# Editing a nanobody against a phage ABA sandwich domain

The binder covers a face of a bacterial protein, the phage ABA sandwich domain-containing protein, where strands and neighbouring helices and loops present tryptophans and other nonpolar side chains among charged residues.

Target: MTNTPYSVWIEAEQWEQLWNEDDDNTGVVVRFEGGSEWMATFFTYQNIFSMAKKNEETGECLRGSYFWASEMILVRKVTRIDIEVVIKNLLADGTFESVFKLCED

Starting nanobody: EVQLVESGGGLVKPGGSLRLSCAASGFTRFVFAEAWFRQAPGKEREFVSKINWNGIKSYADSVKGRFTISRDNAKNSLYLQMNSLRAEDTAVYYCARTDLTDREIFSIWGQGTLVTVSS

Predicted complex (target, then binder):
């Protein structure tokens, strides 16, 4: 929908360690030229299973019996290109604001 | 300015427990993530645990199952419960925050609290 210019900040790109494009998650912030910032967490489908396995060890989510987070987006791969294509599609189909959370001061 | 102050460090025997606290004061922008890092003498600082704005928790493999991160938003405080402590957990522990001001992950740091695990 919006034609406002924006930039994409990807948490995973800020770490010195390589992330696994096939099995990882990352926070993503979309910043619009008007100053608003919106965020979501992108997960690979595989990473949902990896998170459940981790939760078995930590006890979270009934030891991995379920997984839930707000502002989740599931992707096949979690690369900058894959993330940017999803953002463009969500903006074009008008669902961006129902998926991303506005960062309020 | 936001200031982070750690507490709860000390000397403990192997197998023991400690709970670290990190109190934040001052006005802050939206907090993207909060984390614990540690640095043992002569070693690089290493990631311990993180909790994101939406509650997603992550742990280093070396502490998974033994350490638990938690947050109390009402007290503006971050915690690390450390159980089954081992000698290799000896380090200065730091809390850190990402608030996206400078587009740097973990741009805000506390001064650290020392944890010594020794017989």
């Amino acid at each position: 929908m919006t034609n406002t210019p924006y930039s994409v900040w990807i948490e995973a790109e800020q770490w010195e360690q390589l992330w696994n494009e096939d099995d990882d998650n990352t926070g993503v912030v979309v910043r619009f030229e008007g100053g608003s910032e919106w965020m979501a967490t992108f997960f690979t489908y595989q990473n949902i299973f990896s998170m459940a396995k981790k939760n078995e060890e930590t006890g979270e989510c009934l030891r991995g019996s379920y997984f839930w987070a707000s502002e989740m987006i599931l992707v096949r791969k979690v690369t900058r290109i894959d993330i940017e294509v999803v953002i463009k599609n969500l903006l074009a189909d008008g669902t961006f604001e129902s998926v991303f959370k506005l960062c309020e001061d | 300015e936001v200031q982070l102050v750690e507490s709860g460090g000390g000397l403990v025997k192997p197998g023991g427990s400690l709970r670290l606290s990190c109190a934040a004061s001052g006005f802050t922008r939206f907090v993207f993530a909060e984390a614990w890092f540690r640095q043992a003498p002569g070693k690089e600082r290493e990631f311990v645990s993180k909790i994101n704005w939406n509650g997603i928790k992550s742990y280093a493999d070396s502490v998974k199952g033994r350490f638990t991160i938690s947050r109390d938003n009402a007290k503006n405080s971050l915690y690390l419960q450390m159980n089954s402590l081992r000698a290799e957990d000896t380090a200065v522990y730091y809390c850190a925050r990402t608030d996206l001001t400078d587009r740097e992950i973990f741009s805000i740091w506390g001064q650290g609290t020392l944890v010594t695990v020794s017989s």

Every structure and outcome here is computed, and none has been measured. Numbering is sequential along each chain, not by an antibody scheme. Edits are always to the binder, whose binding loops are CDR1, CDR2 and CDR3. Each mutant is compared with the parent sequence, the best design so far.

## Lys50 to Leu, Tyr59 to Gly, Leu100 to Gly

Problem: Lys50 forms a salt bridge with target Glu11, Tyr59 touches target Lys54 and Thr58, and Leu100 meets target Trp9 and Val29. What do leucine and two glycines do?

Solution: Predicted affinity falls sharply. The pose changes, positions 50 and 59 lose steady contact, and Gly100 hydrogen-bonds to target Ser70, backbone to backbone. No single edit can be blamed.

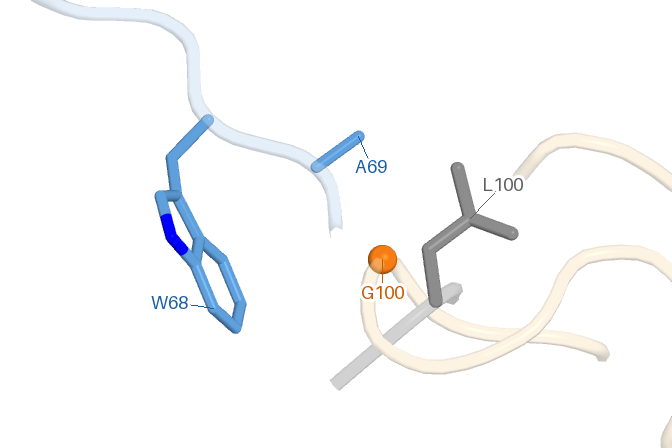
Leu100 to Gly near target Trp68 and Ala69, with the parent overlaid on the mutant's pose (old residue gray, new orange, target blue). Dashes in these pictures mark polar contacts in a single prediction; only those that persist from model to model count as bonds in the text.

## Asn54 to Gln

Problem: Asn54 in CDR2 hydrogen-bonds to the target's Thr41 and Ser70 backbone. Does a longer amide matter?

Solution: The edit is predicted to be helpful and enters the parent sequence. Gln54 keeps both bonds while CDR3 contacts shift. Its extra reach may let the binder settle more comfortably.

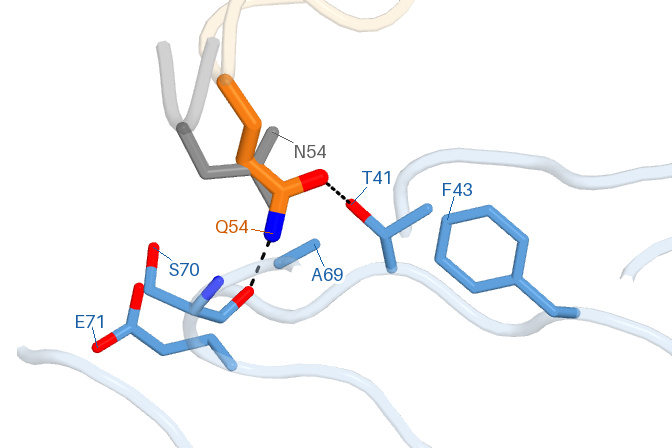
Asn54 to Gln beside target Thr41, Ser70 and Glu71.

## Lys50 to Asn

Problem: Lys50 in CDR2 pairs with target Glu11 and now hydrogen-bonds to target Asn25. How does asparagine compare?

Solution: The mutant is predicted to bind far more weakly. Its pose is uncertain, but a short, neutral side chain probably cannot replace the salt bridge.

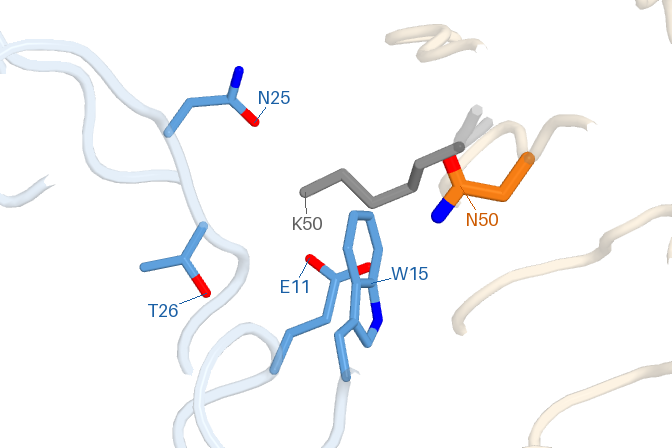
Lys50 to Asn near target Glu11, Trp15 and Asn25.

## Ala35 to Ser, Leu100 to Arg, Arg103 to Lys

Problem: Ala35 touches target Trp15, Leu100 touches target Cys103, and Arg103 forms salt bridges with target Glu37 and Asp105. What follows from serine, arginine and lysine?

Solution: The set is predicted to be very harmful. Ser35 keeps its contact and Arg100 pairs with Glu37, but Lys103 only grazes target Arg31. The new bridge may not repay the contacts CDR3 loses.

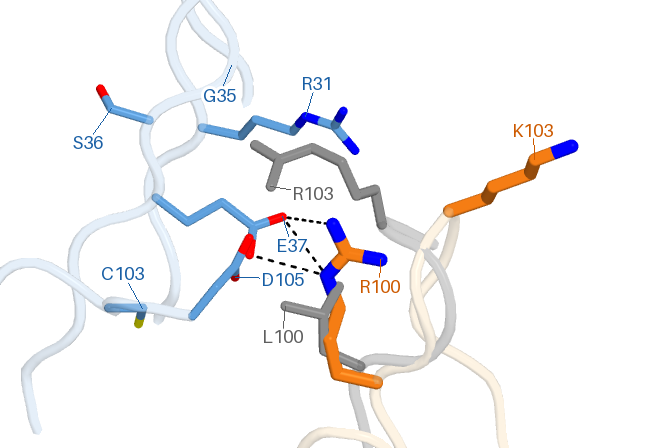
Leu100 to Arg and Arg103 to Lys near target Arg31, Glu37 and Asp105.

## Phe32 to Tyr, Tyr59 to Ser, Ala96 to Leu

Problem: Phe32 lies against target Trp9, Val29 and Met39, Tyr59 against target Lys54, and Ala96 against target Trp15. How do tyrosine, serine and leucine fare?

Solution: Predicted affinity falls steeply. Tyr32 adds a hydrogen bond to target Glu37, Leu96 stays on Trp15, and Ser59 disengages. Lost packing at 59 may contribute, though the effects are entangled.

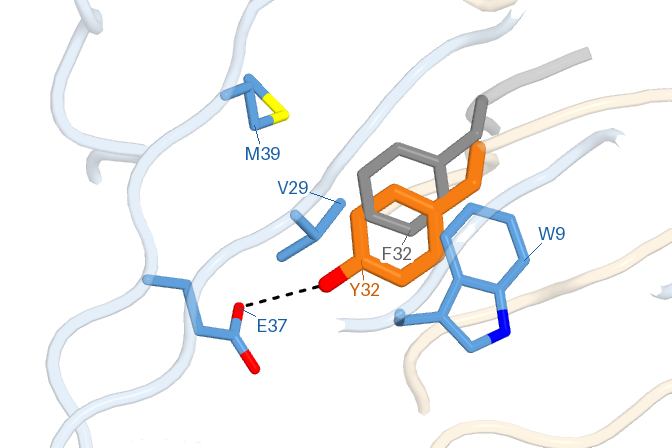
Phe32 to Tyr among target Trp9, Val29, Glu37 and Met39.

## Phe32 to Trp

Problem: Phe32 in CDR1 covers the target's nonpolar Trp9, Val29 and Met39. What does a larger ring do?

Solution: Much weaker binding is predicted. Trp32 touches the same residues, but binder Lys50 loses a hydrogen bond to target Asn25, and binder Trp109 leaves target Trp15. The bulk may displace the binder.

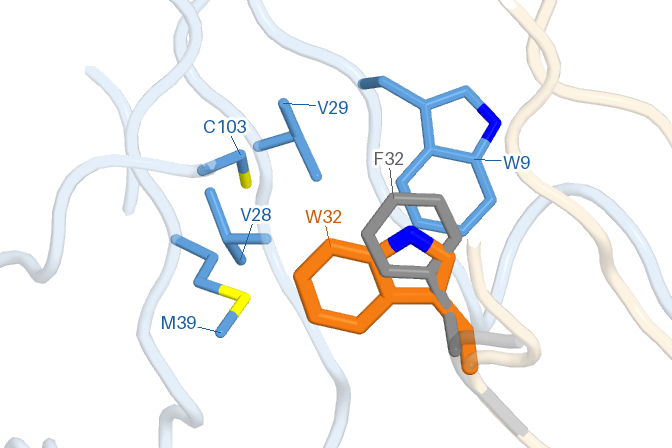
Phe32 to Trp beside target Trp9, Val29 and Met39.

## Arg103 to Glu

Problem: Arg103 in CDR3 pairs with target Glu37 and Asp105. What happens when its charge reverses?

Solution: Predicted affinity falls greatly, and no reliable pose emerges. This particular parent sequence may depend on those salt bridges to seat the loop.

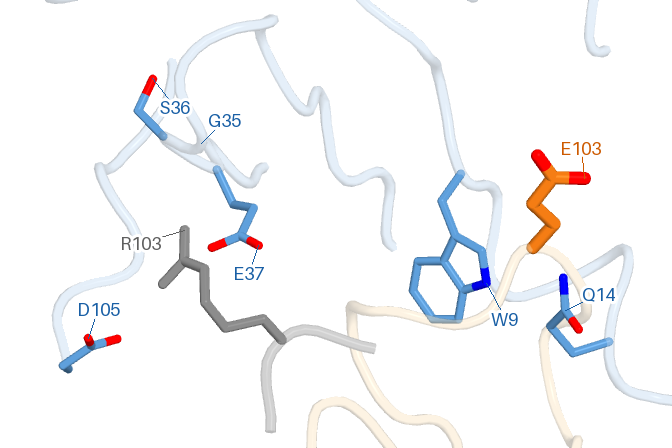
Arg103 to Glu, overlaid on the parent's pose, near target Gly35, Glu37 and Asp105.

## Phe32 to Tyr

Problem: Phe32 rests on target Trp9, Val29 and Met39. What does adding only a hydroxyl do?

Solution: This edit is predicted to be very harmful by itself. The binder cannot be placed with confidence, but tyrosine and tryptophan together suggest little tolerance for added size or polarity here.

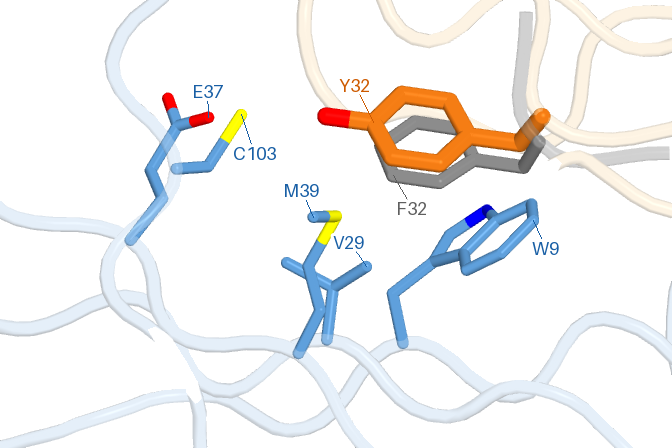
Phe32 to Tyr near target Trp9, Val29, Glu37 and Met39.

## Ala96 to Phe

Problem: Ala96, at the base of CDR3, touches target Trp15. How does an aromatic ring compare?

Solution: The mutant is predicted to bind more weakly. Phe96 meets Trp15 while binder Thr98 loses it, so the ring may crowd its neighbours.

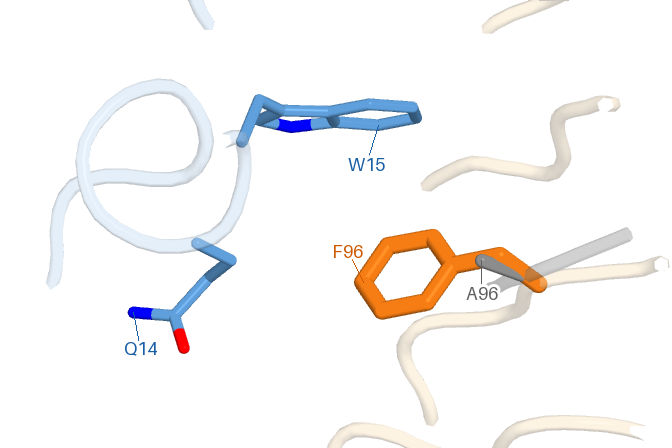
Ala96 to Phe beside target Gln14 and Trp15.

## Phe30 to Tyr, Lys57 to Thr, Ser107 to Leu

Problem: Phe30 touches target Met39 and Cys103, the Lys57 backbone hydrogen-bonds to target Lys54, and Ser107 brushes target Gln14. What do tyrosine, threonine and leucine bring?

Solution: Predicted affinity rises, and all three edits carry forward. Tyr30 keeps its contacts, Thr57 adds hydrogen bonds to target Lys54 and Glu60, and Leu107 reaches target Trp15. The new bonds or the nonpolar packing could explain the gain.

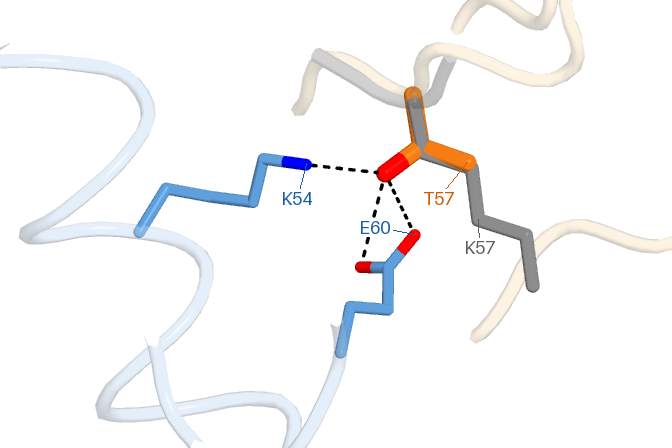
Lys57 to Thr beside target Lys54 and Glu60.

## Phe32 to Ile, Ala33 to Val, Ser58 to Asn

Problem: Phe32 covers target Trp9, Val29 and Met39, Ala33 touches target Glu11, and Ser58 scarcely reaches target Asn25. How do isoleucine, valine and asparagine fare?

Solution: This mutant is predicted to bind more tightly and becomes the parent sequence. Ile32 retains Trp9 and Met39, Val33 stays on Glu11, and Asn58 hydrogen-bonds to Asn25. Binder Asn52, Gln54 and Thr98 also gain hydrogen bonds. A smaller residue at 32 may allow closer seating, but no edit is isolated.

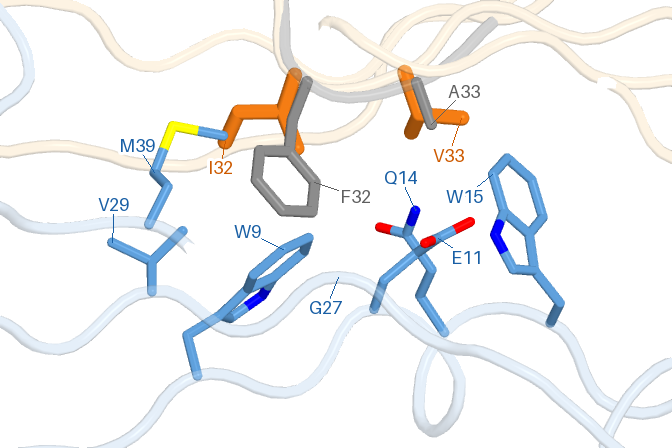
Phe32 to Ile and Ala33 to Val near target Trp9, Glu11 and Met39.

## Val33 to Ala, Thr57 to Lys, Leu107 to Ser

Problem: Val33 touches target Glu11, Thr57 bonds to target Lys54 and Glu60, and Leu107 meets target Trp15. What does restoring the starting residues do?

Solution: Predicted affinity falls sharply. Ala33 keeps its contact, Lys57 trades the hydrogen bonds for a salt bridge with Glu60, and Ser107 leaves Trp15. The bridge apparently cannot offset the losses.

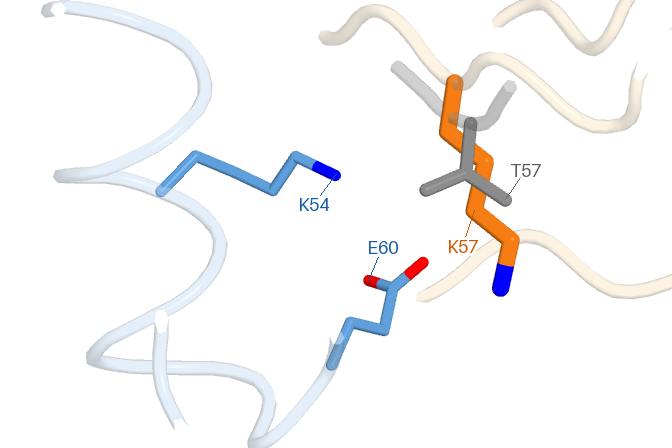
Thr57 to Lys near target Lys54 and Glu60.

## Thr57 to Lys, Arg103 to Glu, Leu107 to Ala

Problem: Thr57 and Leu107 hold those same partners, while Arg103 pairs with target Glu37. What if they become lysine, alanine and glutamate, respectively?

Solution: Far weaker binding is predicted. Lys57 and Glu103 keep only their backbone hydrogen bonds, and Ala107 has no lasting contact. As in the previous mutant, positions 57 and 107 are plausible causes.

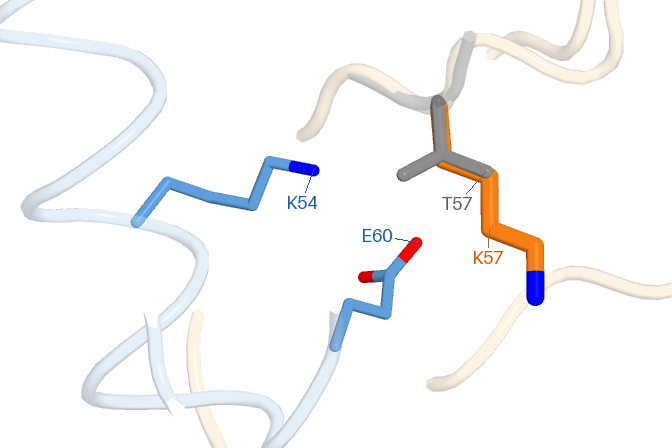
Thr57 to Lys with target Lys54 and Glu60.

## Thr98 to Gln

Problem: Thr98 in CDR3 touches target Trp9 and hydrogen-bonds to target Gln14. Does a longer polar side chain matter?

Solution: The edit is predicted to be harmless, and the parent sequence stays. Gln98 loses the bond but reaches target Trp15, perhaps an even trade.

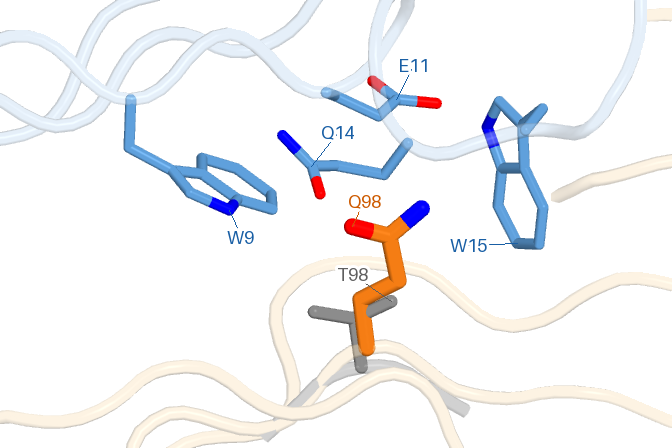
Thr98 to Gln among target Trp9, Gln14 and Trp15.

## Tyr30 to Arg, Thr57 to Ile, Asn58 to Asp

Problem: Tyr30 lies on target Met39, Lys101 and Cys103, Thr57 bonds to target Lys54 and Glu60, and Asn58 to target Asn25. What do arginine, isoleucine and aspartate change?

Solution: The combination is predicted to be harmful. Arg30 brings positive charge near Lys101, Ile57 keeps only its backbone bond, and Asp58 loses Asn25. Repulsion and lost hydrogen bonds may both count.

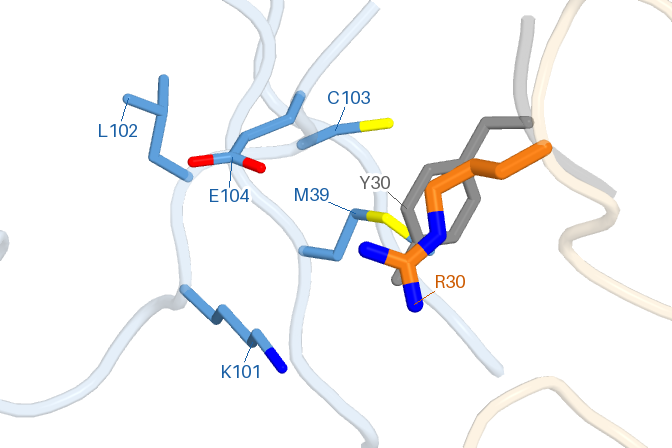
Tyr30 to Arg near target Met39, Lys101 and Cys103.

## Asn58 to His

Problem: Asn58 in CDR2 hydrogen-bonds to target Asn25. How does histidine compare?

Solution: Predicted affinity is about unchanged, and the edit is not kept. His58 makes no stable contact, suggesting that this bond contributes little.

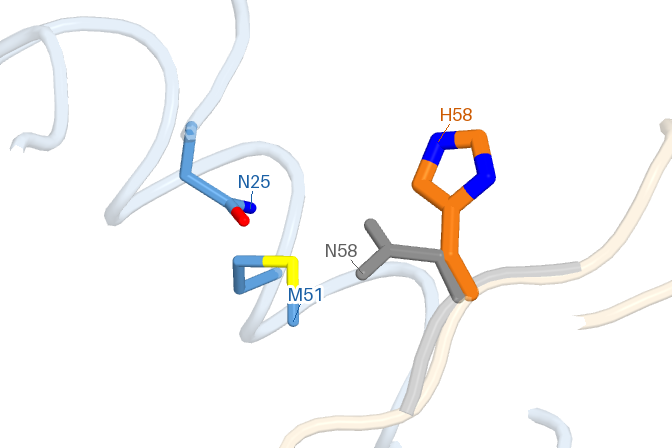
Asn58 to His near target Asn25 and Met51.

## Arg29 to Phe, Tyr59 to Gly, Thr98 to Ile

Problem: Arg29 pairs with target Glu37 and Asp105, Tyr59 touches target Lys54 and Thr58, and Thr98 meets target Trp9 and Gln14. What follows from phenylalanine, glycine and isoleucine?

Solution: The mutant is predicted to bind much more weakly. Ile98 adds target Trp15, but Phe29 and Gly59 disengage. The lost salt bridges and tyrosine packing are likely costs.

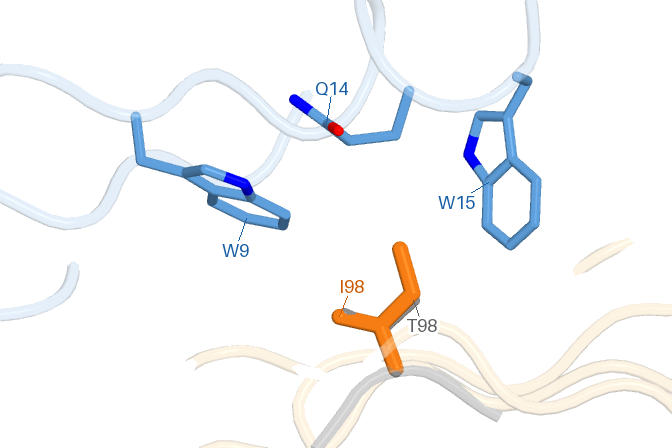
Thr98 to Ile beside target Trp9, Gln14 and Trp15.

## Arg103 to Glu in the current parent sequence

Problem: Arg103 now pairs with target Glu37 and hydrogen-bonds to target Arg31 and Gly35. What does charge reversal do here?

Solution: It is predicted to be harmless, though it is not kept. Glu103 retains the backbone bond to Arg31, and binder Thr101 adds another. The intervening edits may have made the arginine dispensable. This also points toward positions 57 and 107 in the earlier triple mutant containing Glu103.

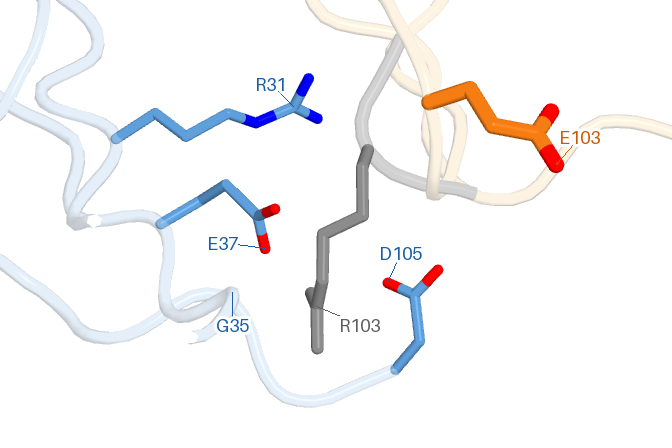
Arg103 to Glu near target Arg31, Gly35, Glu37 and Asp105.

## What this target wants from a binder

The best design carries Phe30 to Tyr, Phe32 to Ile, Ala33 to Val, Asn54 to Gln, Lys57 to Thr, Ser58 to Asn and Ser107 to Leu. It is predicted to bind far more tightly than the start, with a confidently modelled interface.

Final nanobody: EVQLVESGGGLVKPGGSLRLSCAASGFTRYVIVEAWFRQAPGKEREFVSKINWQGITNYADSVKGRFTISRDNAKNSLYLQMNSLRAEDTAVYYCARTDLTDREIFLIWGQGTLVTVSS

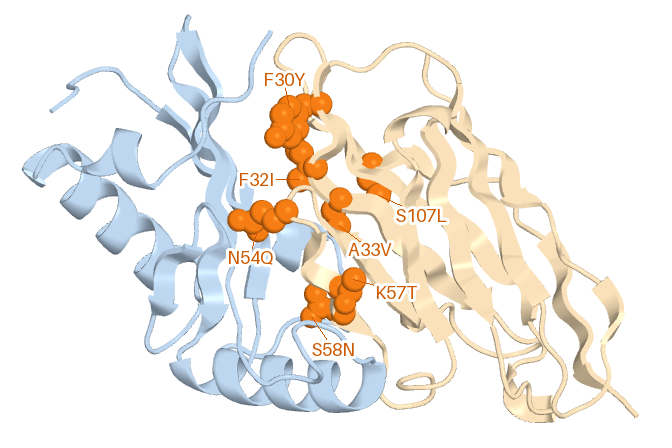
The final complex, with the target pale blue, the binder pale orange and changed side chains as orange spheres.

The predictions favor positive charges at binder positions 50, facing target Glu11, and less certainly 29, facing target Glu37 and Asp105. They favor glutamine at 54, bonding to target Thr41 and the nearby backbone. Mutants with several edits also support a compact nonpolar residue at 32 against target Trp9 and Met39, leucine at 107 on target Trp15, threonine at 57 for target Lys54 and Glu60, and aromatic rings at 30 and 59.

The predictions disfavor tyrosine or tryptophan at 32, phenylalanine at 96 and a neutral residue at 50. Positions 58 and 98 allow some variation, while tolerance of a negative charge at 103 depends on the rest of the binder.